The target was a protein-tyrosine-phosphatase from Dinophyceae, possibly a single domain of it.

Target sequence: MLSWCKRACFEDDGVHYLRVPVRDEQGADLLTHLGDAVDFIDSALAAGGVVLVHCKHGQSRSASVVAAWLMKANGWNPQQSLAHLKHCRPRVSPNCGFLRQLELFYESLS

Starting nanobody, numbered sequentially along its chain: EVQLVESGGGLVQPGGSLRLSCTTSTSISNIKLIGWYRQAPGKQRELVASISSRGRLFYADSMKGRFTISRDNARNTVFLEMNNLTTEDTAVYYCNAPIRKRRYTFYEYWGQGTQVTVSS

Predicted starting complex, target first:
Amino acid sequence: MLSWCKRACFEDDGVHYLRVPVRDEQGADLLTHLGDAVDFIDSALAAGGVVLVHCKHGQSRSASVVAAWLMKANGWNPQQSLAHLKHCRPRVSPNCGFLRQLELFYESLS
Amino acid sequence: EVQLVESGGGLVQPGGSLRLSCTTSTSISNIKLIGWYRQAPGKQRELVASISSRGRLFYADSMKGRFTISRDNARNTVFLEMNNLTTEDTAVYYCNAPIRKRRYTFYEYWGQGTQVTVSS
């Protein structure tokens, strides 16, 4: 299953992609991808680029990636990051397995 | 290596209650997240509940309101209080703790499991 979570444009001739191939289910391993995804977003923004983070419904997978980035970039905990995202997009609702994995990612940032 | 030992499973009538315990071989205060999964015959293992070292609680939607997870750091134990049990709660219940292996990588440790059987 291919899941889209991001695009960044660094150079004029191409769009750089990072695919996070996880299903939207509690057993899917998102956590092993979050470090690379966050680093991809950081690198793109540092280069003055624009990043698109996308999945099929924009509710769980992509929201979890953006929440992880917000935790690293702003020092927010998962609840703060998700609250911000829900304000911007009310349909944000990561599955319970991803919420658990976001907690682990937050703990790993310490 | 972390060892997780479950206890408290057994046979219970529908509508009954059970308390499961999971004792850790290392200090539970050093475990960032610990909780319970279950696996019924013919089904995939599923998250039931987890509790973080900072006190956050995570419940699968179907367990919310019926199950309560808690921890006792002094006894290196996590508990799952299960109420209003139905035959659909029949499963092997596993204690689980992800332990940090690298910066963003966790190794999942599992107990041997304890059988919960709900039958009339």

All structures and binding effects described here came from computation rather than measurement.

## Candidate 1: K32R/L33F/R56Y

In the binder's CDR1, K32 rested against target E107, and L33 against target R100 and L104. In CDR2, R56 touched target Q79. With K32R/L33F/R56Y in place, the target was predicted to be engaged far worse than by the starting design, which was retained. No reliable pose emerged. The bulkier side chains may have crowded the interface, but no single edit could be blamed.

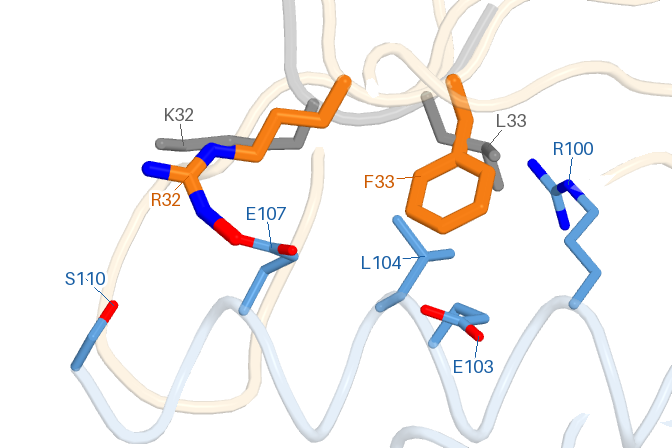
L33F and K32R are shown near target R100, L104 and E107, with old side chains in gray, new ones in orange and target residues in blue. Here and below, any dashes link polar atoms that lie close in one sampled model; the text follows the consensus of the predictions, so the two can differ.

## Candidate 2: F106Y

Binder F106, in CDR3, lay against target L31, L104 and S108. Per the model, F106Y probably enhanced recognition of the target, and it was carried forward. The tyrosine kept both leucine contacts and formed a hydrogen bond to the backbone of target L104. Its hydroxyl likely added a polar anchor while the ring still covered the greasy helical surface.

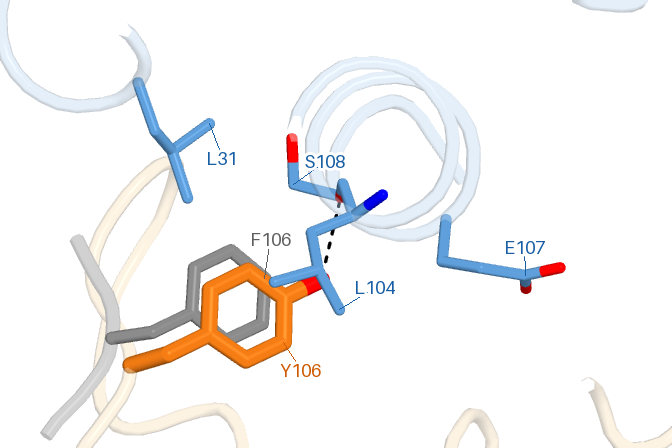
F106Y is shown with target L31, L104, E107 and S108.

## Candidate 3: P98E

Binder P98, also in CDR3, touched target L104. Following P98E, the binder was predicted to bind more weakly than the best design so far, and the edit was dropped. The glutamate still reached target L104 and formed a salt bridge with target R100, while other CDR3 residues gained backbone hydrogen bonds to the target. However, binder N96 lost its hydrogen bond to target R100, binder K32 left target E107, and binder R56 lost a salt bridge with target E103. Proline's rigid ring may have held the loop in a shape that served the wider interface.

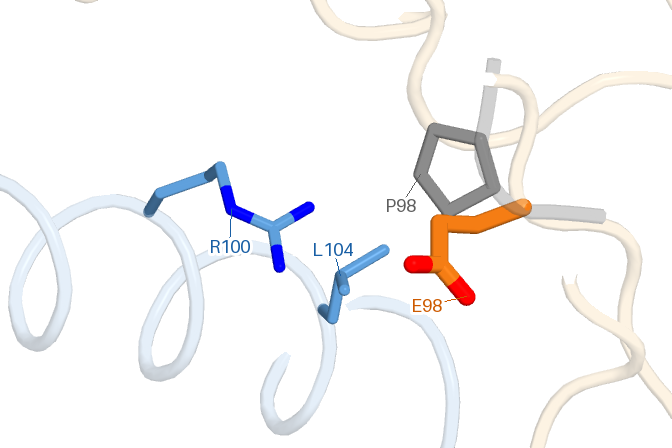
P98E is shown with target R100 and L104.

## Candidate 4: S52K

Binder S52, in CDR2, sat against target E103. With S52K in place, modelled engagement was far worse than for the best design so far, so serine stayed. The variant could not be placed with confidence. Although lysine's charge complements glutamate, there may have been no room for so long a side chain.

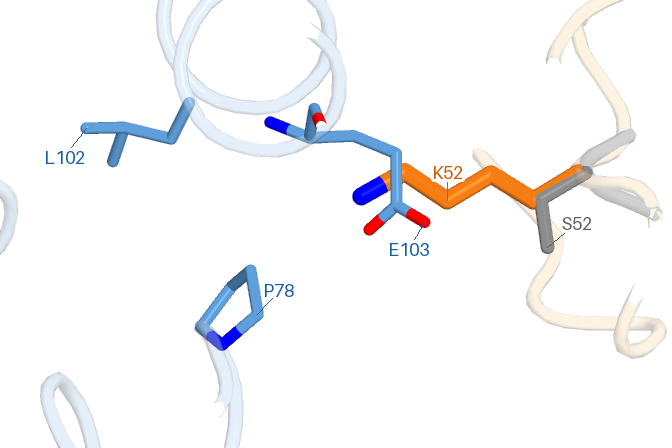
S52K, overlaid on the earlier design's pose, is shown with target P78, L102 and E103.

## Candidate 5: Y104F

Binder Y104, in CDR3, lay across target G35, F105 and S108. Per the model, Y104F probably left recognition intact, and the best design so far was unchanged. The phenylalanine kept those contacts, reached target L109 and made a backbone hydrogen bond to target S108. Binder Y106 also bonded to that serine. The ring seemed to matter here more than the hydroxyl.

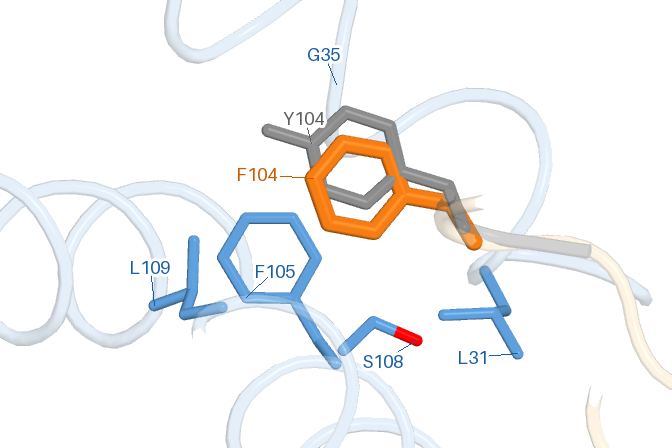
Y104F is shown with target G35, F105, S108 and L109.

## Candidate 6: S52R/F58W/Y59V

In the binder's CDR2, S52 touched target E103, F58 covered target L99 and E103, and Y59 grazed target C96. Following S52R/F58W/Y59V, predicted binding was much weaker, and the edits were discarded. No dependable pose was found. A long residue at binder position 52 was a suspect after S52K, though the other edits could also have contributed.

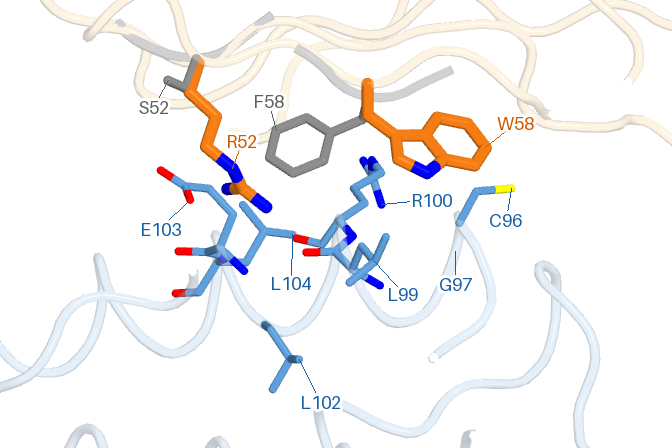
S52R and F58W, overlaid on the earlier design's pose, are shown near target C96, L99, R100 and E103.

## Candidate 7: I99V

Binder I99, in CDR3, had no lasting contact with the target. With I99V in place, the target was predicted to be engaged about as well as by the best design so far, which stood. Valine made no steady contact either, so the missing methyl group probably mattered little.

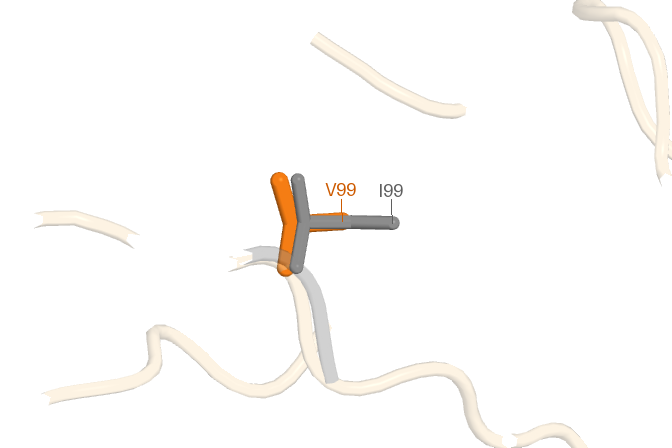
I99V is shown with no target residue close enough to draw.

## Candidate 8: R56G

In the best design so far, binder R56 made a hydrogen bond to target Q79 and salt bridges with target E103 and E107. Per the model, R56G probably left recognition much as it was, and it was not adopted. Glycine only brushed target Q79, but binder R54 now bonded to that glutamine, formed a salt bridge with target E103 and lay against target Y106. The neighbouring arginine apparently took over much of the job.

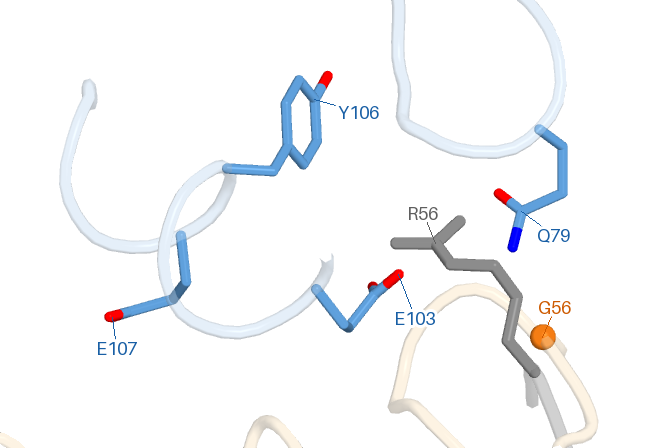
R56G is shown with target Q79, E103, Y106 and E107.

## Candidate 9: R56I/I99V/Y104F

Binder R56 engaged target Q79, E103 and E107, binder I99 had no steady partner, and binder Y104 covered target G35, F105 and S108. Following R56I/I99V/Y104F, the binder was predicted to bind more strongly, and it became the best design so far.

Binder I56 rested against target Q79, while binder R54 again took up target Q79, E103 and Y106. Binder F104 added the contact with target L109 and the backbone hydrogen bond to target S108, and V99 stayed clear of the target. I99V and Y104F had each been neutral alone, but R56I was never tested separately, so the gain could only be assigned to the combination.

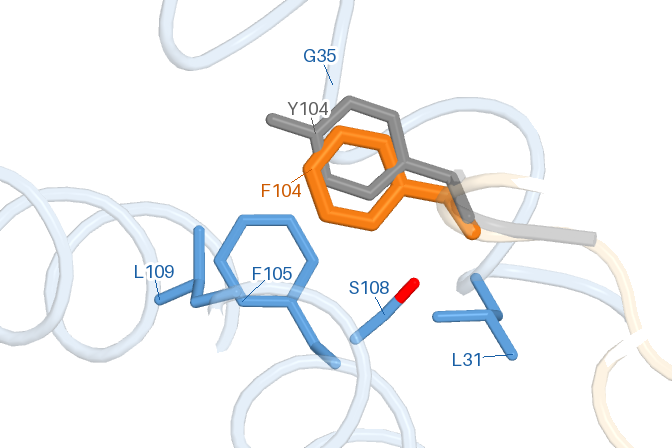
Y104F is shown with target G35, F105, S108 and L109.

## Candidate 10: S52L

Binder S52 still sat against target E103. With S52L in place, computed engagement was far worse than for the best design so far, and the edit was rejected. Leucine touched the same glutamate, so the contacts did not explain the drop. Together with S52K, the result suggested that this position needed a small, perhaps polar, side chain.

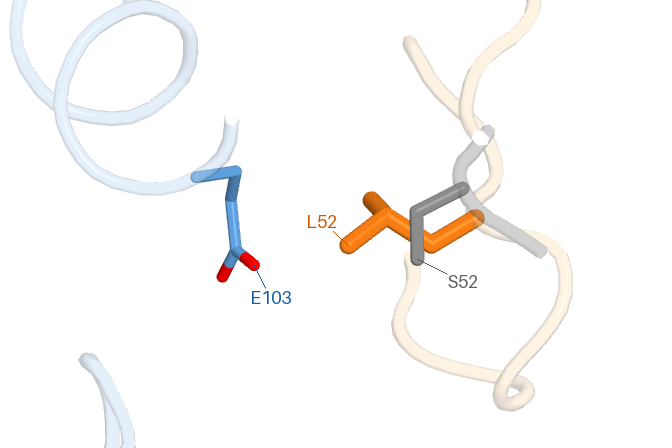
S52L is shown with target E103.

## Candidate 11: L33Q/R54Y/Y106H

Binder L33 touched target R100 and L104, and binder R54 engaged target Q79, E103 and Y106. The binder's own Y106 lay against target L31, L104 and S108 and bonded to the L104 backbone. Per the model, L33Q/R54Y/Y106H probably impaired recognition severely, and none of it was kept. The pose was too uncertain to interpret. Losing a salt bridge while making the cover over target L104 more polar was a plausible cause, though the effects could not be separated.

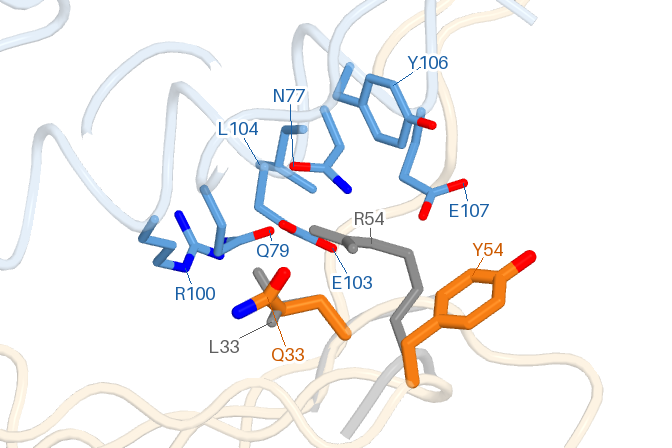
R54Y and L33Q, overlaid on the earlier design's pose, are shown near target Q79, R100, E103, L104 and Y106.

## Candidate 12: N30S

Binder N30, in CDR1, made no consistent contact with the target. Following N30S, predicted binding was about as strong as before, and the edit was not taken up. Serine also stayed off the target, which probably explained the indifference.

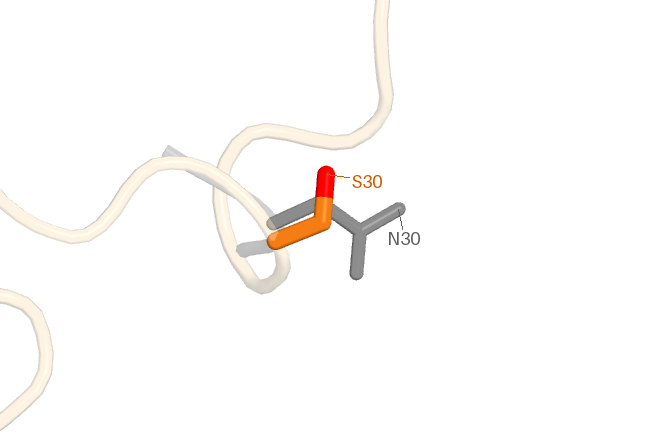
N30S is shown with no target residue within drawing range.

## Candidate 13: K32H/R103H/E108Y

Binder K32 touched target E107. In the binder's CDR3, R103 skimmed target S108 and L109, and E108 formed a salt bridge with target R100. With K32H/R103H/E108Y in place, the target was predicted to be engaged far worse, and the best design so far stood.

Binder H32 still met target E107 and binder H103 grazed target S108, but binder Y108 made only glancing contacts with target L31, R100 and L104. The salt bridge was gone, as was the backbone hydrogen bond from binder F104 to target S108. New contacts from binder Y37, S50 and Y106 evidently did not compensate. The lost charge pair was a likely contributor, but was not isolated here.

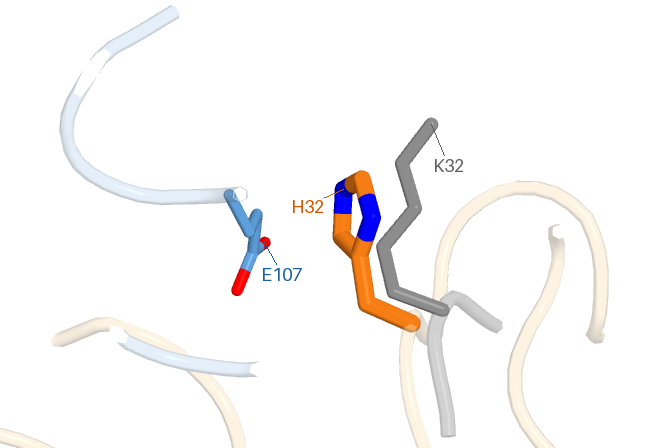
K32H is shown with target E107.

## Candidate 14: F58I

Binder F58 lay over target L99, R100 and E103. Per the model, F58I probably enhanced recognition, and it joined the best design so far. Isoleucine kept target L99 and R100 and reached target C96 in place of E103. Binder I56 now touched target E103, while binder S52 no longer did. The smaller, branched side chain may have fitted this stretch of helix better than a flat ring.

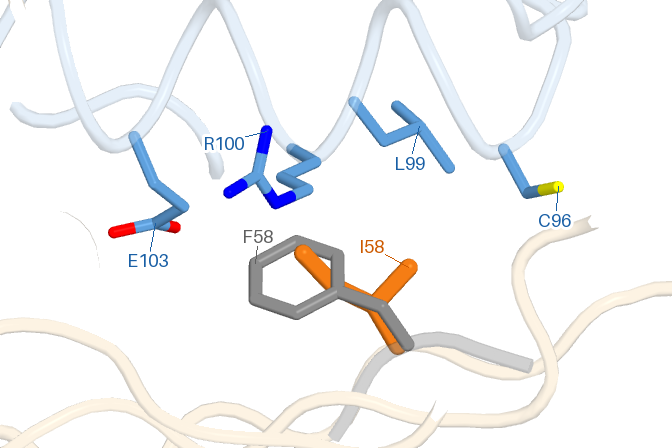
F58I is shown with target C96, L99, R100 and E103.

## Candidate 15: S50N

Binder S50, in CDR2, only just reached target R100. Following S50N, the binder was expected to bind about as strongly as before, and serine was retained. Asparagine formed a hydrogen bond to that arginine. The target residue already had several polar partners, so another may have added little.

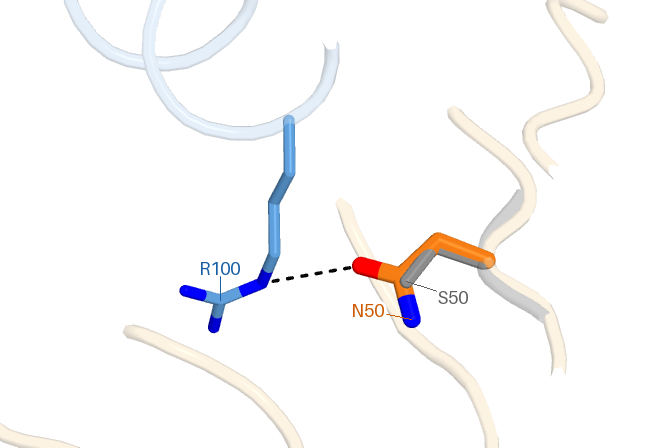
S50N is shown with target R100.

## Candidate 16: E108Q

Binder E108 held the salt bridge with target R100. With E108Q in place, modelled engagement was worse than for the best design so far, and the edit was dropped. Glutamine kept a hydrogen bond to the arginine but could not pair with its charge, and binder F104 lost its backbone hydrogen bond to target S108. Because the side chains are so similar in size, the result pointed to the negative charge itself, consistent with the candidate carrying E108Y.

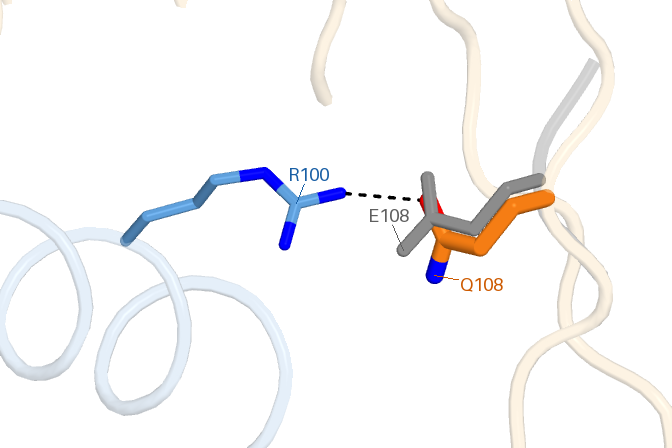
E108Q is shown with target R100.

## Candidate 17: P98Q

Binder P98 still touched target L104. Per the model, P98Q probably impaired recognition greatly, so proline stayed. No trustworthy pose was obtained. As with P98E, a flexible polar residue may have loosened the loop and suited the leucine poorly. Glutamate's salt bridge might explain why that edit had cost less.

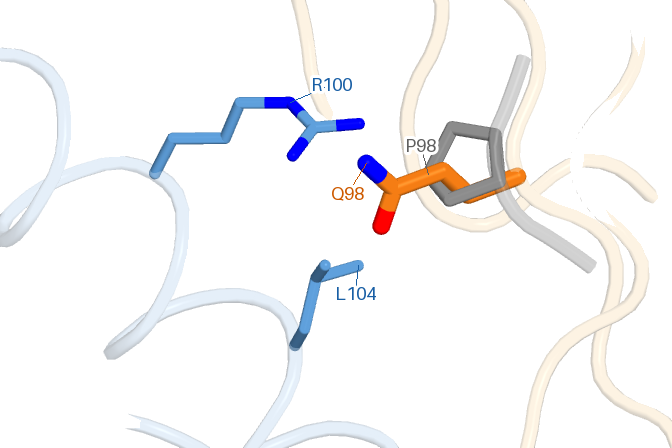
P98Q, overlaid on the earlier design's pose, is shown with target R100 and L104.

## Candidate 18: I56V

Binder I56 rested against target Q79 and E103. Following I56V, predicted binding was about as strong as before, and isoleucine was kept. Valine preserved both contacts, suggesting that the extra methyl group was dispensable.

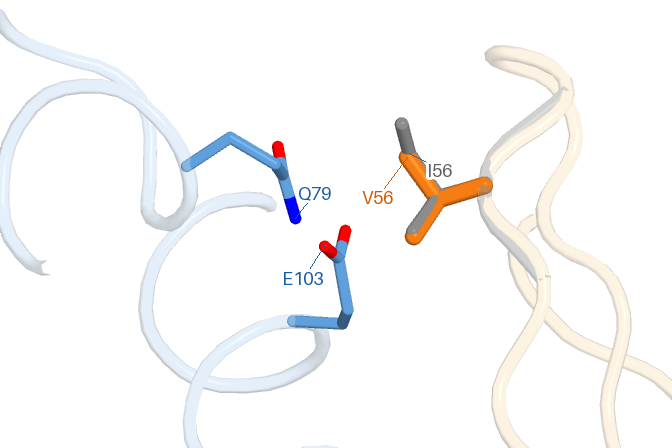
I56V is shown with target Q79 and E103.

## What the target wants

The best design overall was candidate 14, carrying R56I/F58I/I99V/Y104F/F106Y. It had a confidently modelled interface and was predicted to bind far better than the starting nanobody.

Final sequence: EVQLVESGGGLVQPGGSLRLSCTTSTSISNIKLIGWYRQAPGKQRELVASISSRGILIYADSMKGRFTISRDNARNTVFLEMNNLTTEDTAVYYCNAPVRKRRFTYYEYWGQGTQVTVSS

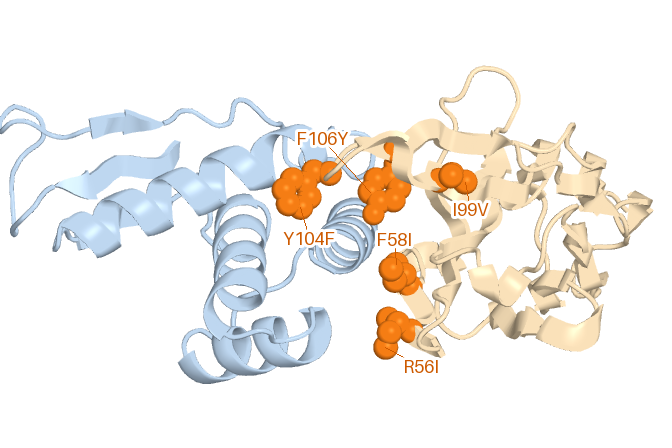
The final complex is shown with the target in pale blue, the binder in pale orange and the side chains that differ from the start as orange spheres.

The predictions favored a binder that surrounded target R100 with polar partners: a negative charge at binder E108 and hydrogen bonds from binder Y37 and N96. Framework residue L47 of the binder also lay against that arginine and target C96, and its backbone bonded to target Q26. Binder R54 supplied a positive charge for target E103 and a hydrogen bond to target Q79, while binder K32 touched target E107.

Target L104 was covered by binder L33, P98 and Y106, with tyrosine preferred over phenylalanine at the last of these. Binder position 104 accepted either aromatic ring against target G35 and F105, and binder R100, F104 and Y106 all made hydrogen bonds to target S108. In CDR2, the predictions favored isoleucine over phenylalanine at binder position 58, and either isoleucine or valine served at 56. Binder positions 30, 50 and 99 tolerated the conservative changes tried.

The predictions argued against enlarging binder S52, replacing binder P98 with a flexible polar residue, or removing the charge from binder E108. They also gave no reason to pursue a new hydrogen bond or salt bridge at the expense of existing contacts.